How does a nanobody grip a surface made largely of leucines, prolines and exposed backbone, with only scattered charges? Nonpolar groups must be covered closely, while polar groups pulled out of water need new partners. This site on a tellurite methyltransferase from Alphaproteobacteria poses both problems.

Target: MTEALPYRSTPVFDQDTLPAALRTRHNTKAGVWGVIRVLEGELKLTYLAPPSELLLTPATPGLIEPQQPHFVTPMGKVAMRVDFYDQPLPLLRSLPPSPEQVEGSKNP

Starting nanobody: QLQLVESGGGLVQAGGSMRLSCAASGTPFVYVMGWHRQAPGKQRELVAKITIFQTYYDDSVKGRFTISRDNTKNTVYLQMNSLKVEDTAVYYCAALTLGPYISSYWGQGTQVTVSS

All structures and binding effects here are computed, and none has been tested at the bench. Residues are numbered sequentially along each chain, not by an antibody scheme. Every change is in the binder, and each mutant is compared with the reference, the best design so far.

The first mutant combines F53V and Y105R. In CDR2, F53 lies against target Y47 and S52, while Y105 in CDR3 touches target M1. Predicted binding is about the same, and the reference stays. V53 meets target Y47 and P50, and R105 has no lasting partner. Some backbone hydrogen bonds disappear, perhaps offset by a new bond from binder T51 to target E65.

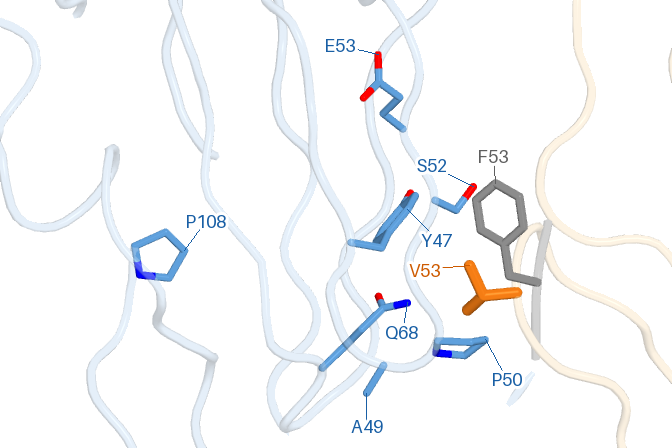
F53V near target Y47, P50 and S52, with the old side chain gray, the new one orange and target residues blue. In every panel, a dashed line is a polar contact in that particular model; the discussion ignores those that don't recur across predictions.

Y57L comes paired with L98I. Y57 only grazes target L95 and S98, whereas L98 rests on target V35, P61 and L63 and hydrogen-bonds through its backbone to target R37. This mutant is predicted to bind far better and becomes the reference. L57 makes no stable contact, and I98 keeps the same nonpolar partners. The binder shifts, bringing its framework residues H36 and L46 to the backbone and surface of target L91, respectively. Isoleucine's branching may fit the patch better, but either change could be responsible.

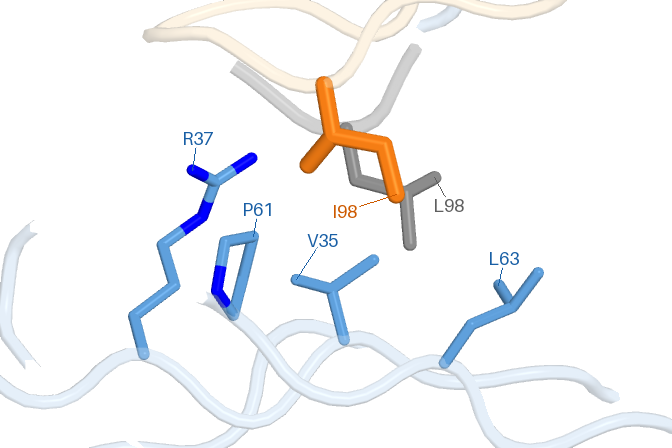
L98I among target V35, R37, P61 and L63.

G34T and G99N replace two glycines. G34 lightly brushes target L91, and the G99 backbone bonds to target R37. The pair is computed to be strongly unfavorable, and no reliable bound arrangement emerges. Either position may need glycine's small size or backbone freedom.

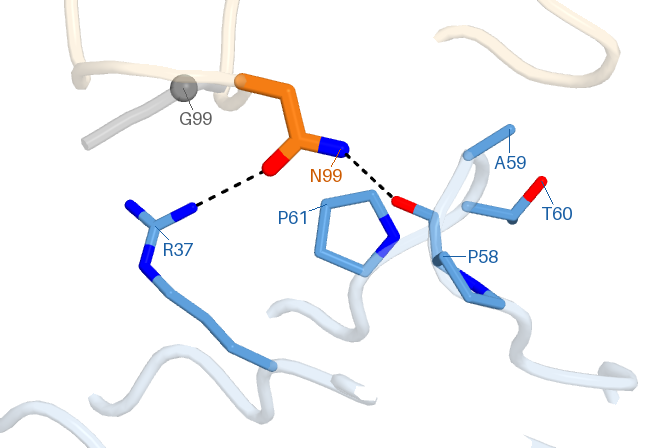
G99N beside target R37, P58 and P61.

G99Q alters the same partner of target R37, together with Y101L, whose tyrosine leans on target L5. The mutant is predicted to bind worse. Q99 touches target P61 and bonds to the backbone of target P58 in place of R37, while L101 only skims the target. The glutamine's new contacts apparently cannot repay the loss of the glycine, the ring or both.

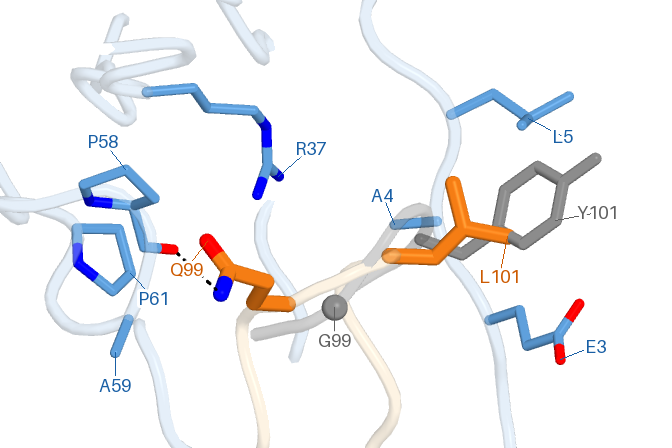
G99Q and Y101L with target L5, R37, P58 and P61.

In G34H with S103I, both original residues make only faint contact, G34 with target L91 and S103 with target T2 and E3. Predicted binding is far worse, and the binder's placement becomes uncertain. A histidine ring may crowd the space beside target L91, though the isoleucine could also contribute.

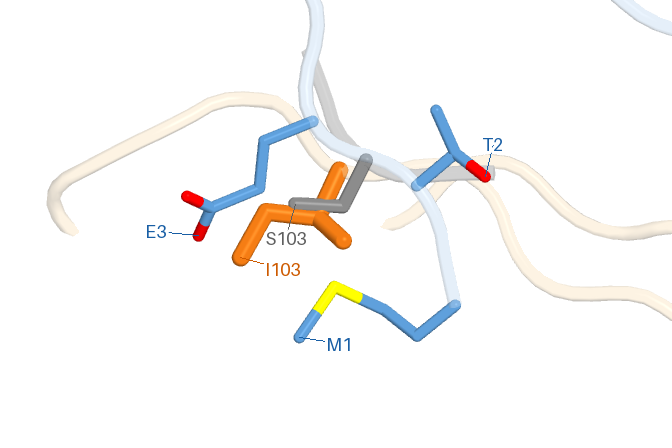
S103I, overlaid on the reference pose, near target M1, T2 and E3.

L96M and I98Y act on two aliphatic CDR3 residues. L96 sits against target P90 and L91, and I98 covers target V35, P61 and L63. Together they are computed to be highly unfavorable. There is no dependable complex to inspect, but tyrosine may be too large for its patch, or flexible methionine a poor substitute for leucine.

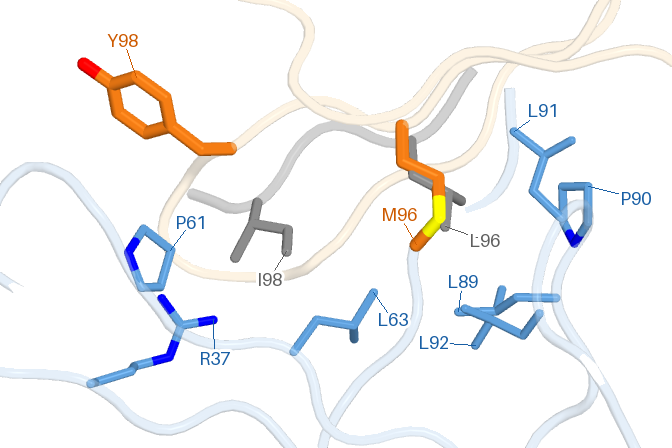
L96M and I98Y, overlaid on the reference pose, with target P61, L63, P90 and L91.

I102V removes one carbon from a side chain touching target V35, Y85 and L89, at a position whose backbone pairs with that of target A4. The mutant is predicted to bind far better, so this change joins Y57L and L98I in the reference. V102 retains the backbone bond and now rests on target W33 and Y85. Elsewhere, binder H36 gains contact with target P90, and binder S103 with target M1. The shorter branch probably lets the loop seat more comfortably.

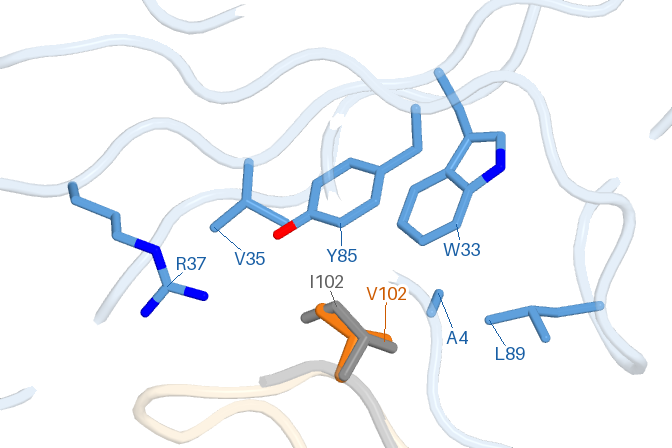
I102V among target A4, W33, V35, Y85 and L89.

I98L restores leucine over target V35, P61 and L63, alongside S104E, whose serine bonds to the backbone of target T2 and touches target P90. The computed effect is strongly unfavorable. L98 bonds to target R37 but loses V35, while E104 keeps the backbone pairing and reaches target L91. The binder moves, breaking the bonds from its Y31 to target L63 and its H36 to target L91. Local gains seem to cost more elsewhere.

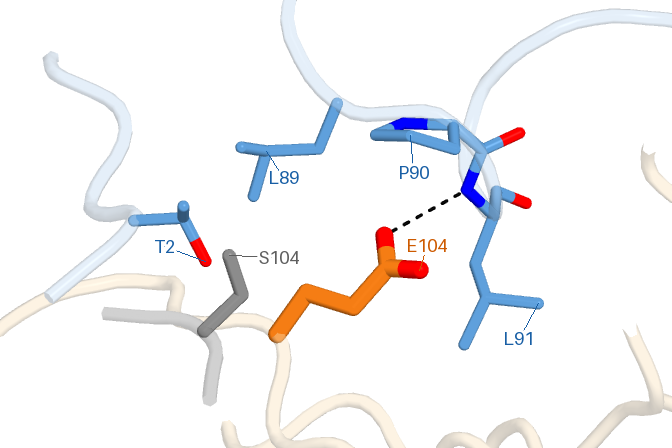
S104E near target T2, P90 and L91.

K49W replaces a CDR2 lysine that forms a salt bridge with target E65, lies against target L91 and bonds to that leucine's backbone. This mutant is predicted to bind worse. W49 contacts target L92 in a shifted complex. Tryptophan offers nonpolar surface but no positive charge, so the lost polar interactions are the likely cost.

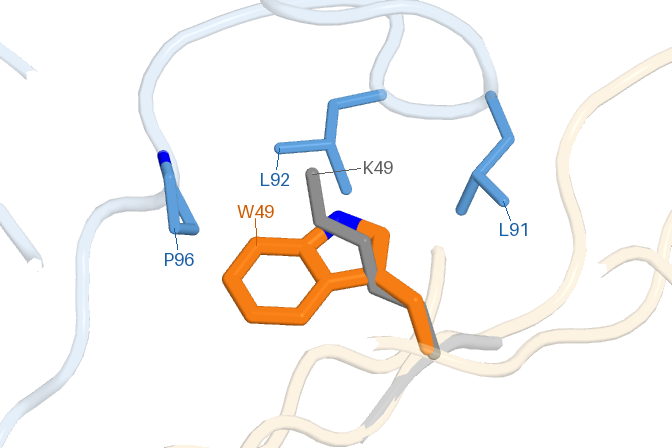
K49W near target L91, L92 and P96, with the old binder overlaid on the new pose.

I98E puts a carboxylate where isoleucine meets target V35, P61 and L63. The change is computed to be very unfavorable, leaving no convincing binding mode. Although target R37 is nearby, it probably cannot compensate for stripping water from a charge over a nonpolar patch.

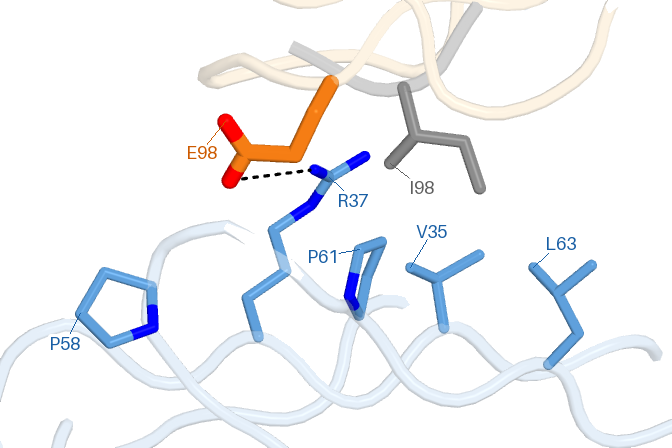
I98E with target V35, R37, P61 and L63.

L96Q is combined with I98L. In the present reference, L96 touches target L89, L91 and L92, while I98 occupies the patch around target V35. The mutant is predicted to bind far worse and cannot be placed reliably. Other designs with L98 do form a defined complex, which casts suspicion on the polar amide among the target's leucines.

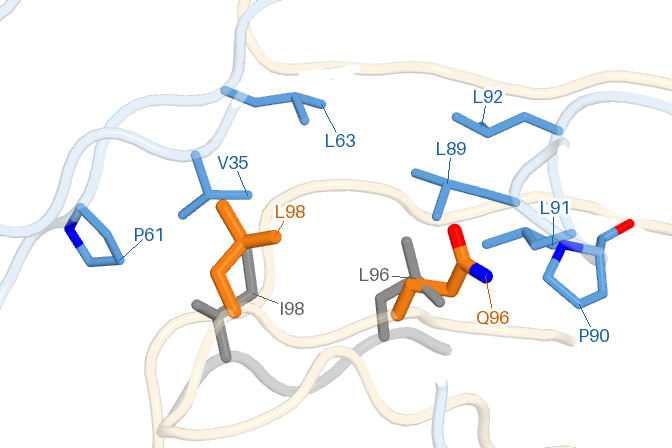
L96Q and I98L near target V35, L63, L89, L91 and L92.

L96F alone swaps the leucine facing target L89, L91 and L92 for an aromatic ring. Predicted binding is much worse. F96 reaches target W33 and L63 and keeps L89 and L92, but gives up L91. Being hydrophobic appears insufficient here without a matching shape.

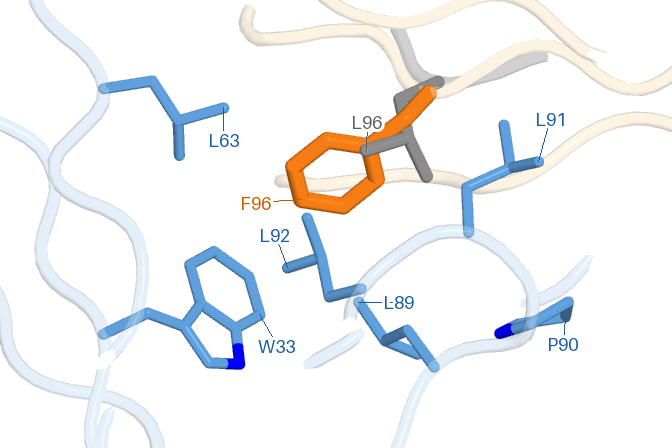
L96F among target W33, L63, L89, L91 and L92.

V102Y enlarges the residue that rests on target W33 and Y85 and pairs with the backbone of target A4. It is computed to be strongly unfavorable, with no well-defined complex. Since valine also outperforms isoleucine in the predictions, limited room is the simplest explanation.

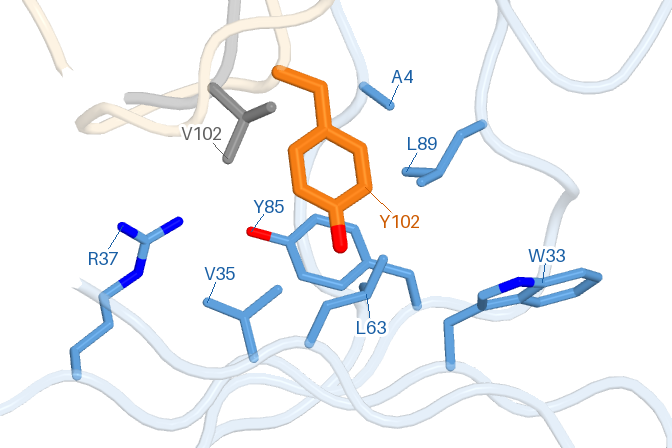
V102Y beside target A4, W33, V35 and Y85.

V32L and I98Q alter a CDR1 contact with target L91 and the CDR3 contact with target V35, P61 and L63. The mutant is predicted to bind much worse, and its position on the target is unresolved. Glutamine may be too polar for the patch, as glutamate seems to be, but added bulk at binder position 32 could matter too.

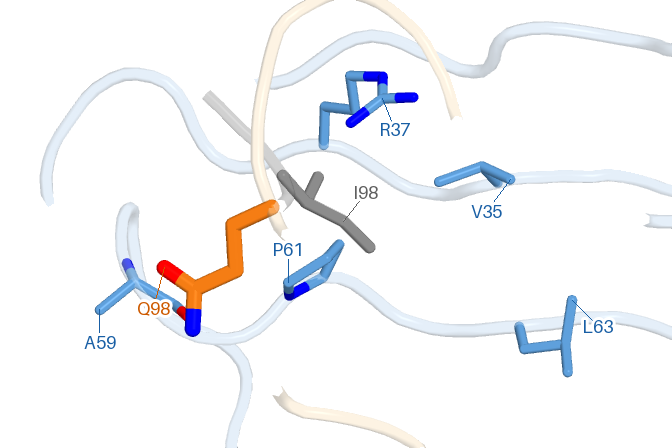
I98Q with target V35, R37, P61 and L63.

K49N comes with A94Q. The lysine engages target E65 and L91, and the alanine sits against target P90 and L91. This combination is computed to be highly unfavorable. Both new residues touch target L91, and N49 also reaches target L92, but the salt bridge is gone. Binder T51 and I52 form hydrogen bonds to target E65, apparently too little to offset the missing charge or the bulk of Q94.

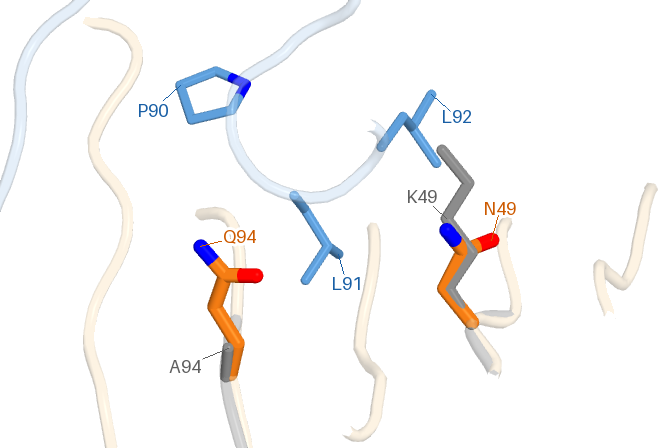
K49N and A94Q near target P90, L91 and L92, with the old binder overlaid on the new pose.

G99T changes only the glycine whose backbone bonds to target R37. The result is predicted to bind far worse. T99 touches target P61, the R37 bond is lost, and the binder shifts away from backbone bonds to target L63 and L91. The loop may require a turn that glycine adopts most easily, which would also fit the asparagine and glutamine mutants.

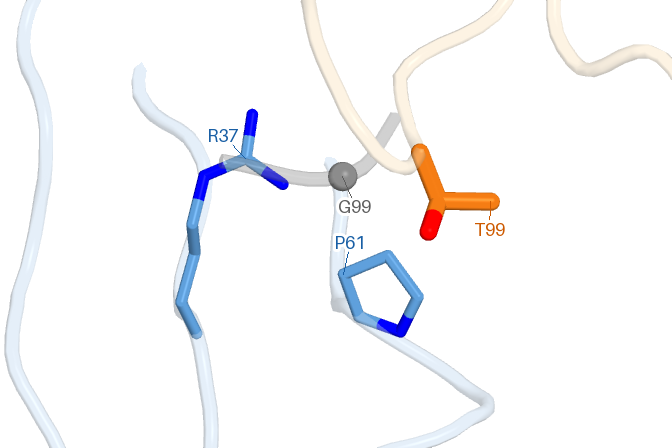
G99T beside target R37 and P61.

Y31I is paired with S103N. Y31 lies on target P61 and L63 and bonds to the backbone of both, while S103 touches target M1. The changes are computed to be very unfavorable. N103 still meets target M1, but I31 keeps only nonpolar contact with target L63, and the displaced binder loses its K49 salt bridge. Losing tyrosine's hydrogen bonds is a plausible cause, though it is not tested alone.

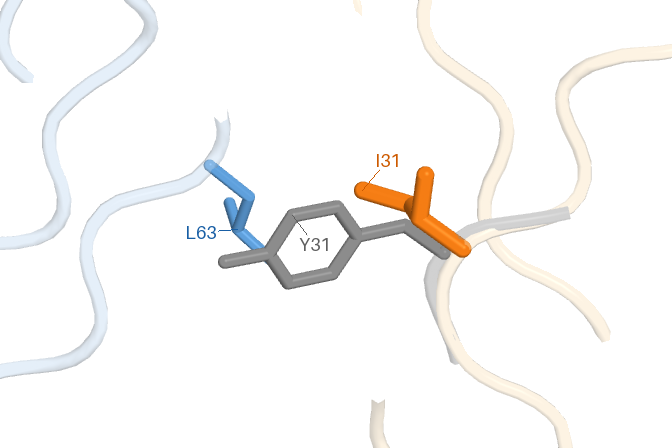
Y31I next to target L63, with the old binder overlaid on the new pose.

L96F and S104K replace the leucine against target L89, L91 and L92 and the serine against target T2 and P90. The mutant is predicted to bind far worse, and no trustworthy complex results. L96F alone already carries a large computed penalty, and the long, charged lysine may unsettle the loop further.

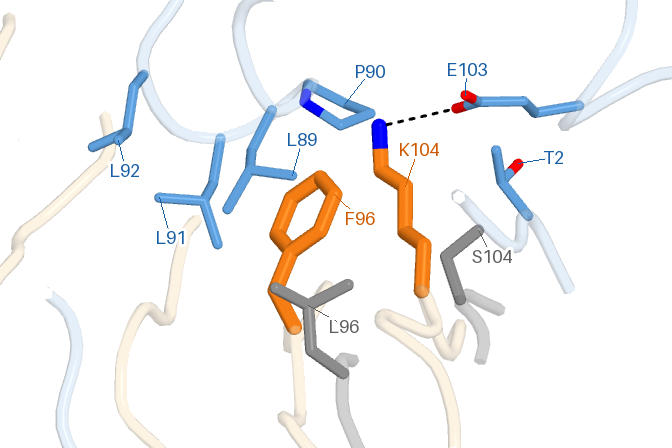
L96F and S104K with target T2, L89, P90, L91 and L92.

The best design overall carries Y57L, L98I and I102V. It is predicted to bind far better than the start, with a confidently modeled interface.

Final nanobody: QLQLVESGGGLVQAGGSMRLSCAASGTPFVYVMGWHRQAPGKQRELVAKITIFQTYLDDSVKGRFTISRDNTKNTVYLQMNSLKVEDTAVYYCAALTIGPYVSSYWGQGTQVTVSS

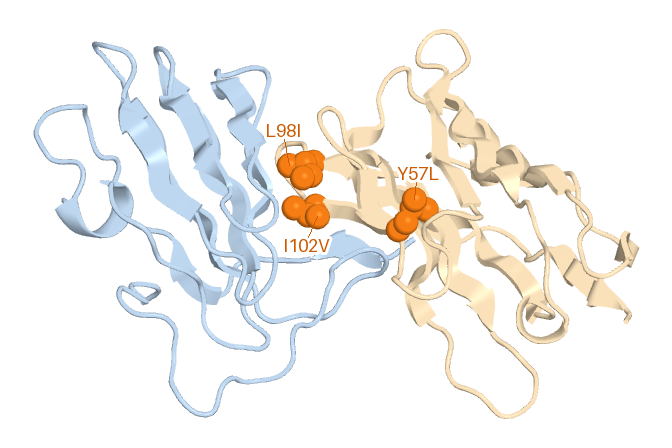
The final complex, with the target pale blue, the binder pale orange and the side chains changed by Y57L, L98I and I102V as orange spheres.

Against this target, the predictions favor closely sized aliphatic side chains in CDR3: leucine at 96 for target L89, L91 and L92, isoleucine at 98 for target V35, P61 and L63, and valine at 102 for target W33 and Y85. Binder V32, H36, L46 and A94 complete the enclosure of target L91. Binder L57 is carried along without a steady contact or a separately established benefit.

Around this core, the favored design has tyrosine at 31 to bond to the target's backbone, lysine at 49 for target E65 and glycine at 99 for target R37, while the backbones of binder V102 and S104 pair with target A4 and T2. Binder positions 53 and 105 look more tolerant. The predictions argue against aromatic rings at 96 or 102, charge at 98 and replacing G99. Less directly, the paired changes discourage polar amides at 96 or 98 and larger residues at 34 or 94.